# Antibody substitutions around F57 of a LytR C-terminal domain

F57 is an aromatic residue in a loop of the target, a bacterial LytR C-terminal domain-containing protein. It shares the binding site with charged residues, including R42 on a helix and D62 in a loop. Every structure and binding effect here is a prediction from modelled interfaces, not a measurement.

Target: MSGFLIRAERKPDVNHAFAIPPVQGRLIVEVLNGTGRQGVARAATRMLRSHGVDVVFLGNADSAEGITRVIVRRGDPERARTVAGVLGAGKIVVLSDTFRRVDVSVILGKDFRPKLGIHP

Starting antibody Fv: VH: QVQLQQSGPELVKPGASVKISCKASGYTFTKYAMSWVKQRPGEGPEWIGRIYPKSGITSSTGKFKDKATLTADKSSNTAYIHLSSLTSEDSAVYFCARSLYSDTFFYWGQGTTLTVSS VL: DIQMTQSPASLSASVGEAVTITCRLSENILTALAWYQQKQGKSPQLLVYRTSILAEGVPSRFSGSGSGTQFSLKINSLQPEDFGTYYCQHDFDDPLTFGGGTKLEIK

A model of the two together, with the target as the first chain:
């Protein structure tokens, strides 16, 4: 997989904008804590849910990470831009993997700085 | 082929220490966390903790904080658990298990039986 | 810590029957639940992860379902090799915990 970045317009589930292509159903996201610090994935999940992103799985990453990655597993890579925008961090990478049964994997790295009080 | 080969059975006296090894092969050792699981006879598995071999970062259950120390040797692709101040309650089978897709354990070592007898 | 209650503790059934094992949790763990089978003297073997995804090589007679705080493993058309002990495990947050187990005996 090349590491090239695909930029897409923000398309949150509860929002719309004129001239935006039709949404391909609900965006299914997992959030994995690669920071080694407890509670960071819960904080990222609260941020995503407050912006209408459906987080279906929360857990620990396979390895410790320095840099947050927003990984497209299936579907339109443009949808990853919305996720990275909400988090304020994340290199967008396309690494397809249908066994995860999610559209996007967020692997939080040490560069992620959660914002307090971002809850509707 | 992922393989986790653990060291052999241990018979030790109370108060002693023991170090159990788990040698990994068939994958890049530093890419995945390694967990340790305790299982006493007739009981369910009990998670002890995990180590990220690349960084050496560990996490463990509070119950095992002063009992178990997790380490990894990147040069030999081997994870270790060091158990101290042994009592009969530490008699169990100890497994290493490699995570994939978060802390789901796809690969297990064969187990190491520890017997602490007076 | 997240409490897990697995039921039943033991179960007897005949070859060809269907059985269901349940796991209840003290809090919402989304889909972060796995099921393992363990034969006596052996390591646990993963059957299902993320509630409903079968691990590679696991027969389709096994299925997982549920969400949130209640999860089930169903085994359709039991085979003699399905004898053993089954455990649920959450991987939602530290510390990870396993259920107490269900010993399945085949008549």
């Amino acid at each position: 997989m090349s590491g090239f970045l695909i930029r897409a317009e923000r398309k949150p589930d509860v929002n719309h904008a004129f001239a935006i292509p039709p949404v391909q159903g609900r965006l299914i996201v997992e959030v994995l804590n690669g920071t080694g610090r407890q509670g960071v994935a819960r904080a990222a999940t609260r941020m995503l849910r407050s912006h209408g992103v459906d987080v279906v799985f929360l857990g620990n990453a396979d390895s410790a990470e320095g840099i947050t990655r927003v990984i497209v597993r299936r579907g339109d890579p443009e949808r990853a831009r919305t996720v990275a925008g909400v988090l304020g961090a994340g290199k967008i990478v396309v690494l397809s993997d249908t066994f995860r049964r999610v559209d996007v994997s967020v692997i939080l790295g040490k560069d992620f700085r959660p914002k307090l009080g971002i809850h509707p | 082929q992922v393989q986790l080969q653990q060291s052999g059975p241990e018979l030790v006296k109370p108060g002693a220490s023991v170090k159990i090894s788990c040698k990994a092969s068939g994958y890049t050792f530093t890419k995945y966390a390694m967990s340790w699981v305790k299982q006493r006879p007739g009981e369910g598995p009990e998670w002890i903790g995990r180590i990220y071999p690349k960084s050496g970062i560990t996490s463990s259950t509070g119950k095992f904080k002063d009992k178990a120390t997790l380490t990894a040797d990147k040069s030999s692709n081997t994870a270790y658990i060091h158990l101290s101040s042994l009592t009969s309650e530490d008699s169990a089978v100890y497994f290493c298990a490699r995570s994939l897709y978060s802390d789901t354990f796809f690969y297990w070592g064969q187990g190491t039986t520890l017997t602490v007898s007076s | 810590d997240i409490q897990m209650t697995q039921s039943p503790a033991s179960l007897s059934a005949s070859v060809g029957e269907a059985v269901t094992i349940t796991c209840r949790l003290s809090e919402n763990i989304l889909t972060a639940l796995a099921w393992y089978q363990q034969k006596q003297g052996k390591s646990p073997q993963l059957l299902v992860y993320r509630t409903s995804i079968l691990a590679e090589g696991v027969p389709s007679r096994f299925s997982g379902s549920g969400s949130g705080t209640q999860f089930s493993l169903k085994i359709n058309s039991l085979q003699p090799e399905d004898f053993g002990t089954y455990y649920c495990q959450h991987d939602f947050d530290d510390p990870l915990t396993f259920g107490g187990g269900t010993k399945l005996e085949i008549k």

H: and L: mark the antibody's heavy and light chains, each numbered sequentially. Target residues have no prefix. Each design is built on, and compared with, the best so far, called the baseline.

At the start, L:L30, L:A32, L:R50, L:D91 and H:S102 surround F57. L:E27 and L:D93 form salt bridges with R42, and the H:A33 backbone hydrogen-bonds to that of D62.

## Design 1: H:S99D and L:F92L

Problem: Does predicted binding go up, down or stay flat after H:S99D and L:F92L?

Solution: Down, sharply. In the baseline, L:F92 in CDR-L3 rests against R42 and L58, while H:S99 in CDR-H3 has no steady target contact. The variant cannot be placed reliably on the target. Losing the ring or adding a charge could each be responsible.

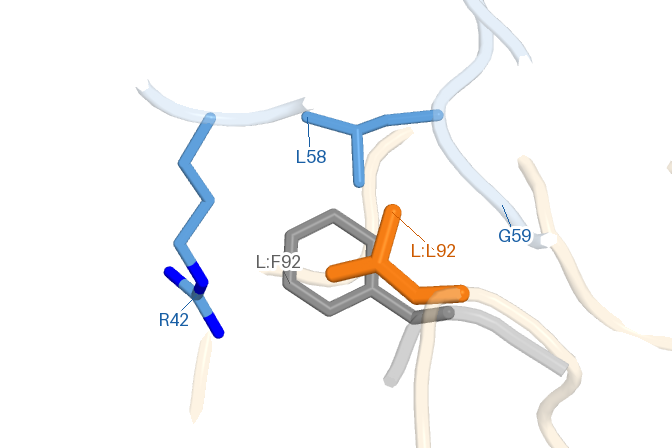
L:F92L near R42, L58 and G59, overlaid on the earlier pose, with the old side chain gray, the new one orange and the target blue. Dashes in these pictures mark polar contacts in a single prediction; some don't hold up in repeat predictions, and the text doesn't count them.

## Design 2: H:K31Y and H:I57M

Problem: Is the H:K31Y, H:I57M variant predicted to bind worse than the baseline?

Solution: No, they are comparable. H:31 in CDR-H1 only grazes D62 and S63 with either side chain. In CDR-H2, isoleucine brushes A64 and K110, whereas the flexible methionine lies against T35, G36 and A64. The pose shifts, but the added contact brings no evident gain.

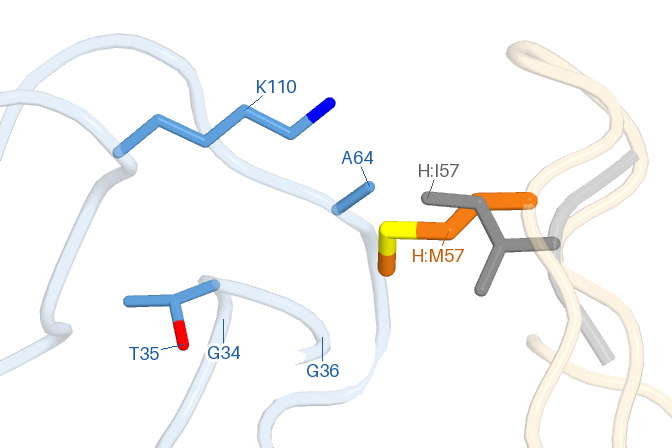
H:I57M with T35, G36, A64 and K110.

## Design 3: H:K31I and L:D91R

Problem: What is the verdict on H:K31I with L:D91R?

Solution: Neutral, with predicted binding essentially unchanged. H:31 stays at the fringe. L:91 in CDR-L3 touches F57 before and after, though the pose moves. Tolerance of a reversed charge suggests that the acid is not essential there.

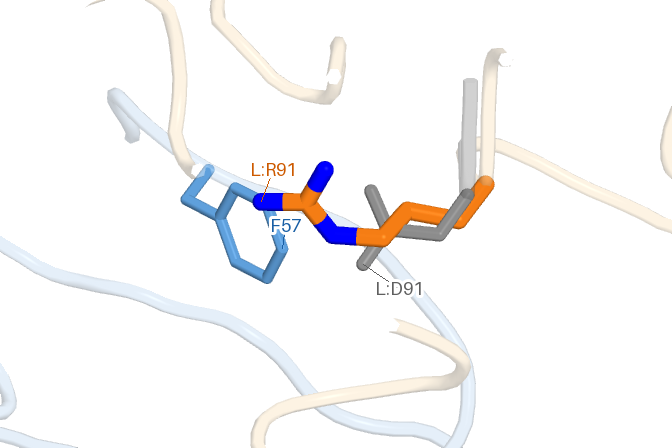
L:D91R beside F57.

## Design 4: H:L100Q and L:F92Y

Problem: Up, down or flat: where does modelled binding go with H:L100Q and L:F92Y?

Solution: Flat. H:100 in CDR-H3 skims D62 as leucine or glutamine. In a shifted pose, L:Y92 keeps the contact with L58 but loses R42, while H:Y52 gains A64. The baseline is still the starting antibody.

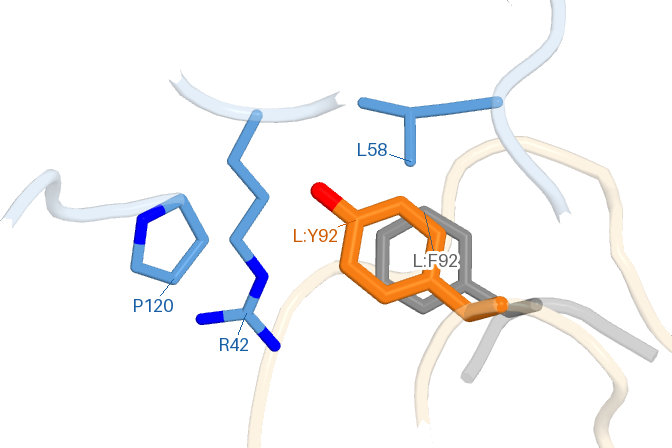
L:F92Y with R42, L58 and P120.

## Design 5: H:L100Q and L:T31I

Problem: Should we expect weaker binding from H:L100Q with L:T31I?

Solution: No, predicted binding is stronger. L:31 in CDR-L1 trades a hydrogen bond to the V56 backbone for nonpolar contact with F57. The pose adjusts, and L:R50 gains a hydrogen bond to the R100 backbone. Since H:Q100 still only skims D62, isoleucine against the ring is the likelier cause, though it is not tested alone. Both substitutions enter the baseline.

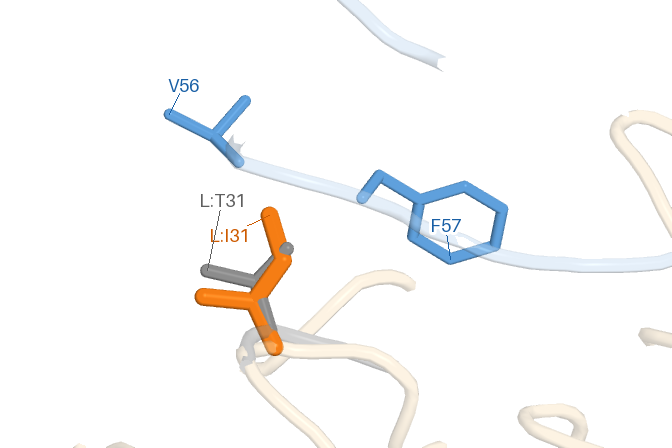
L:T31I beside V56 and F57.

## Design 6: L:D91Y and L:F92Y

Problem: How do L:D91Y and L:F92Y fare together?

Solution: Favourably: computed binding improves. L:Y91 meets F57 with a ring in place of a carboxylate, plausibly a better match for a nonpolar surface. L:Y92 keeps both R42 and L58, and L:D93 now also packs against R42. The gain comes despite lost contacts with R100 and R101. Credit belongs to the pair, and both are carried forward.

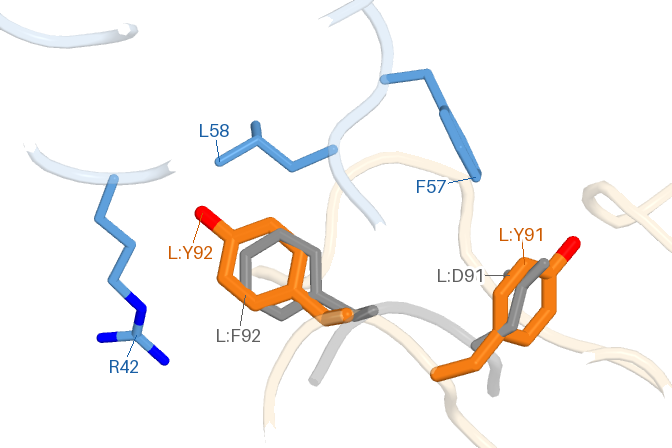
L:D91Y and L:F92Y with R42, F57 and L58.

## Design 7: H:S55N and L:D93Y

Problem: Does expected binding rise, fall or hold after H:S55N and L:D93Y?

Solution: It falls. H:55 in CDR-H2 remains marginal, near A64. In CDR-L3, L:D93 has a salt bridge to R42, which the uncharged tyrosine hardly reaches. L:E27 and L:Y92 lose R42 too, so disruption around this arginine probably outweighs new heavy-chain contacts with G36 and A64.

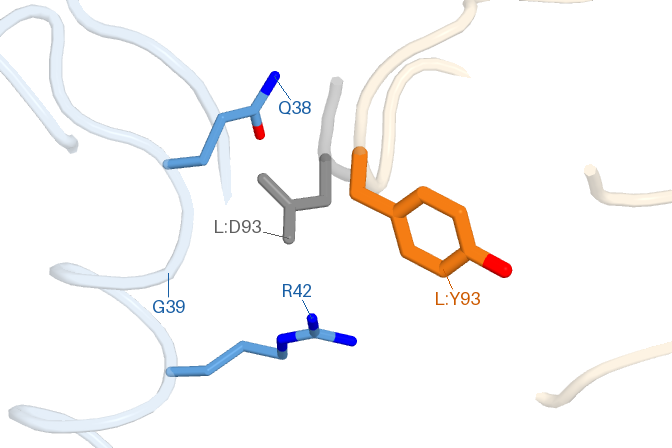
L:D93Y with Q38, G39 and R42.

## Design 8: L:A32S

Problem: Is the L:A32S variant a poorer predicted binder than the baseline?

Solution: No, it is better. Serine keeps the contact that alanine makes with F57 from CDR-L1, and adds a hydrogen bond to the L58 backbone. This lone substitution earns the credit, probably because a small hydroxyl reaches a polar partner without crowding the ring. It joins the baseline.

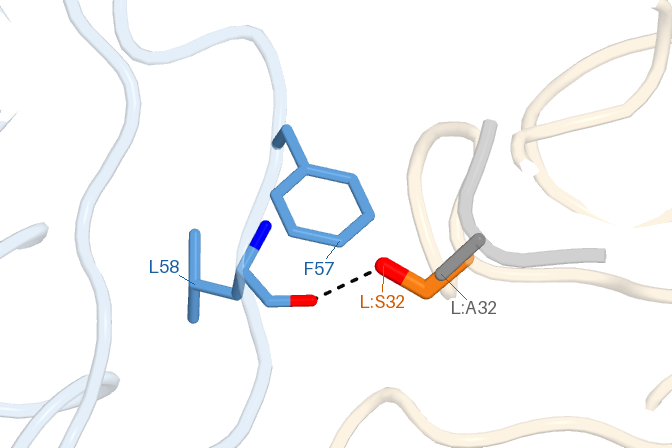
L:A32S beside F57 and L58.

## Design 9: H:A33Y and H:S55V

Problem: What is the verdict on H:A33Y with H:S55V?

Solution: Strongly unfavourable, with much weaker predicted binding. No dependable pose emerges. In the baseline, H:A33 in CDR-H1 sits backbone to backbone with D62, while H:S55 merely brushes A64. A bulky tyrosine may obstruct that close approach, although the valine cannot be cleared.

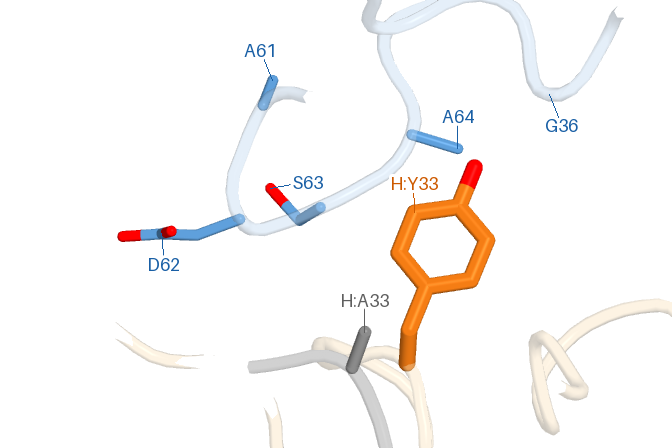
H:A33Y with G36, A61, D62, S63 and A64.

## Design 10: L:D93Y

Problem: Up, down or flat: what is predicted for binding with L:D93Y alone?

Solution: Far down. Tyrosine lies against R42 but replaces neither the aspartate's salt bridge nor its hydrogen bond to the G39 backbone. L:E27 and L:Y92 again lose R42, and H:S59 loses its bond to G36. The aspartate appears to organise its neighbours' contacts as well as making its own.

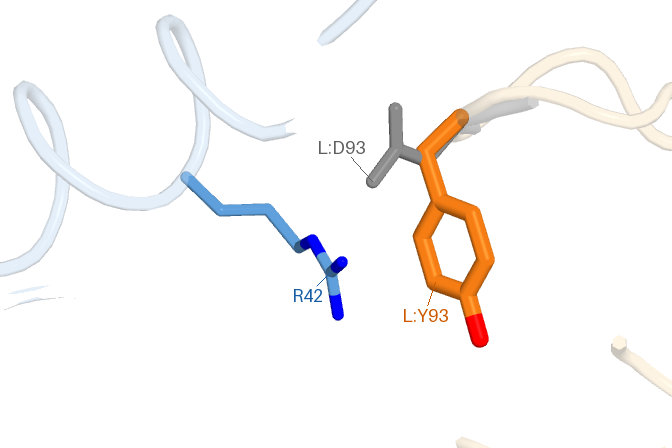
L:D93Y beside R42, with the earlier binder overlaid on the new pose.

## Design 11: H:A33S and H:T58L

Problem: Does the H:A33S, H:T58L variant bind worse in the predictions?

Solution: No, it is about level. Serine preserves the backbone bond to D62, consistent with H:33 needing to stay small. H:58 in CDR-H2 goes from no steady contact to grazing G36. H:I57 gains K110 while H:S59 loses G36, and the baseline stands.

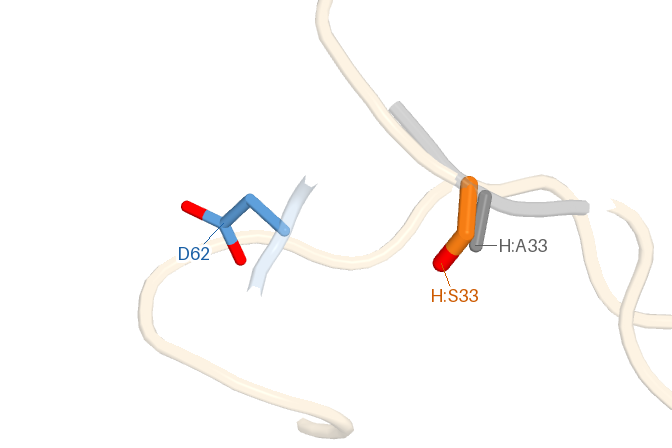
H:A33S beside D62.

## Design 12: L:E27L and L:Y92W

Problem: What should we make of L:E27L with L:Y92W?

Solution: Unfavourable, with weaker modelled binding. Leucine in CDR-L1 gives up the glutamate's salt bridge to R42 and finds no steady partner. Tryptophan still covers R42 and L58, while the H:S59 bond to G36 disappears. The missing charge is a plausible cause, but the larger ring may contribute.

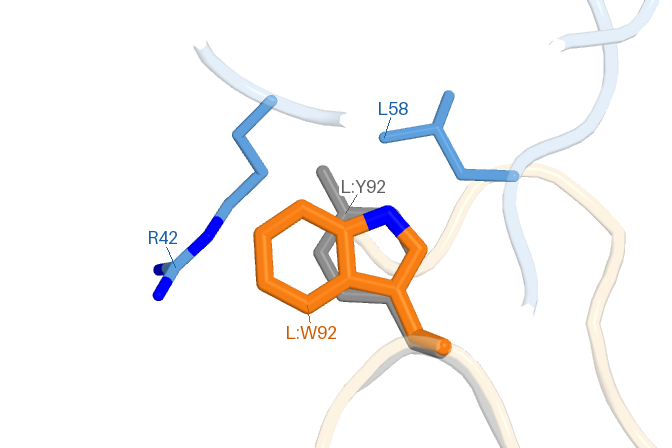
L:Y92W with R42 and L58, the earlier binder overlaid on the new pose.

## Design 13: H:D103M and L:Y92N

Problem: Which way does predicted binding move after H:D103M and L:Y92N?

Solution: Down. H:103 in CDR-H3 exchanges its hydrogen bond to N60 for packing and a backbone bond to D62. L:N92 still touches L58 but hydrogen-bonds to R42 instead of laying a ring against it. H:R50 and H:S99 gain bonds to N60 and D62, while H:S102 and H:S59 lose theirs to the N60 and G36 backbones. The new bonds apparently fail to compensate, and neither substitution can be singled out.

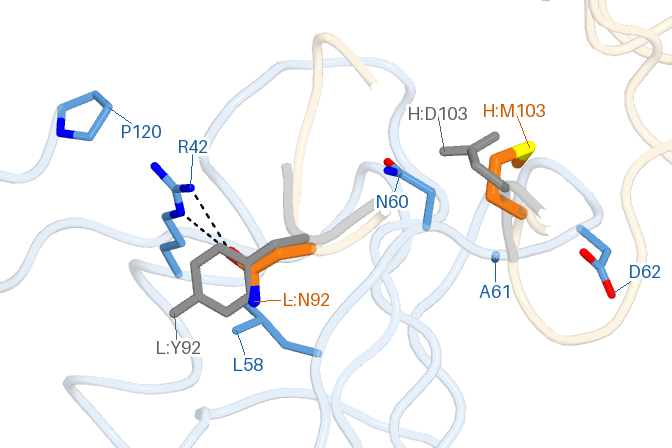
L:Y92N and H:D103M with R42, L58, N60 and D62.

## Design 14: L:R50K and L:D93I

Problem: Is the L:R50K, L:D93I variant expected to bind worse than the baseline?

Solution: Yes, far worse. Like arginine, lysine in CDR-L2 pairs with E30, touches F57 and sits near the like-charged R100. Isoleucine touches R42 but loses the salt bridge and the bond to G39. Neighbouring contacts with R42, Q38 and G36 also vanish. The resemblance to L:D93Y points to the lost aspartate, without excluding a cost from lysine.

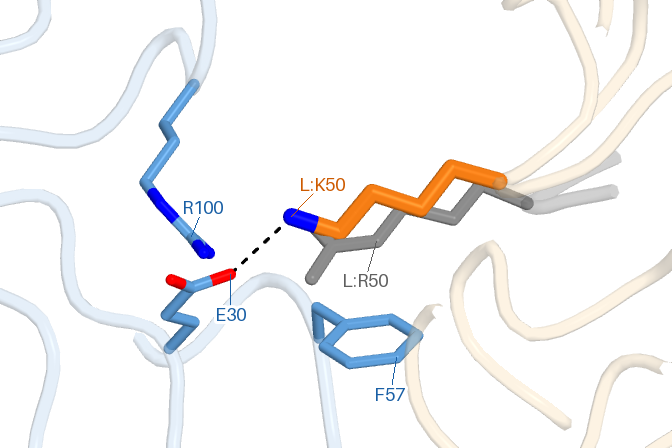
L:R50K with E30, F57 and R100.

## What this target wants

The best design is Design 8, carrying H:L100Q, L:T31I, L:A32S, L:D91Y and L:F92Y. It is predicted to bind far better than the start, with a confidently modelled interface.

Final sequence: VH: QVQLQQSGPELVKPGASVKISCKASGYTFTKYAMSWVKQRPGEGPEWIGRIYPKSGITSSTGKFKDKATLTADKSSNTAYIHLSSLTSEDSAVYFCARSQYSDTFFYWGQGTTLTVSS VL: DIQMTQSPASLSASVGEAVTITCRLSENILISLAWYQQKQGKSPQLLVYRTSILAEGVPSRFSGSGSGTQFSLKINSLQPEDFGTYYCQHYYDDPLTFGGGTKLEIK

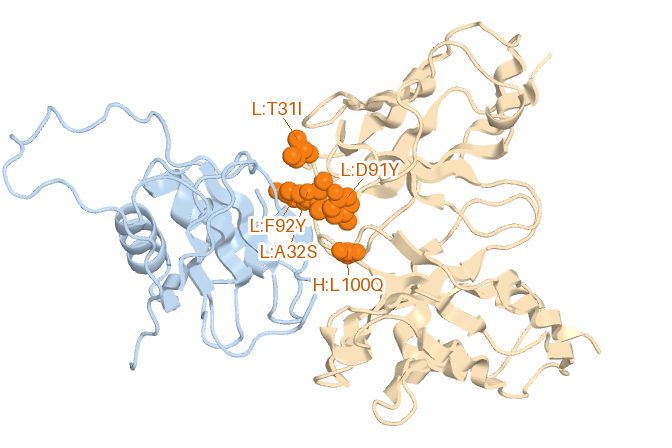
The final complex, with the target pale blue, the antibody pale orange and the substituted side chains as orange spheres.

Around F57, the predictions favour nonpolar and aromatic company: isoleucine at L:31 and tyrosine at L:91, each gained as part of a pair. They also favour a small serine at L:32, which bonds to the L58 backbone.

At R42, they favour acids, most clearly L:D93 and probably L:E27, with phenylalanine or tyrosine at L:92 spanning R42 and L58. The best design also keeps L:R50 paired with E30, H:D103 bonded to N60, and a small H:33 against the D62 backbone.

The predictions argue against replacing the acids at R42 with hydrophobic side chains and, less certainly, against bulk at H:33. Substitutions at the fringe positions H:31, H:57 and H:58 show no clear predicted benefit.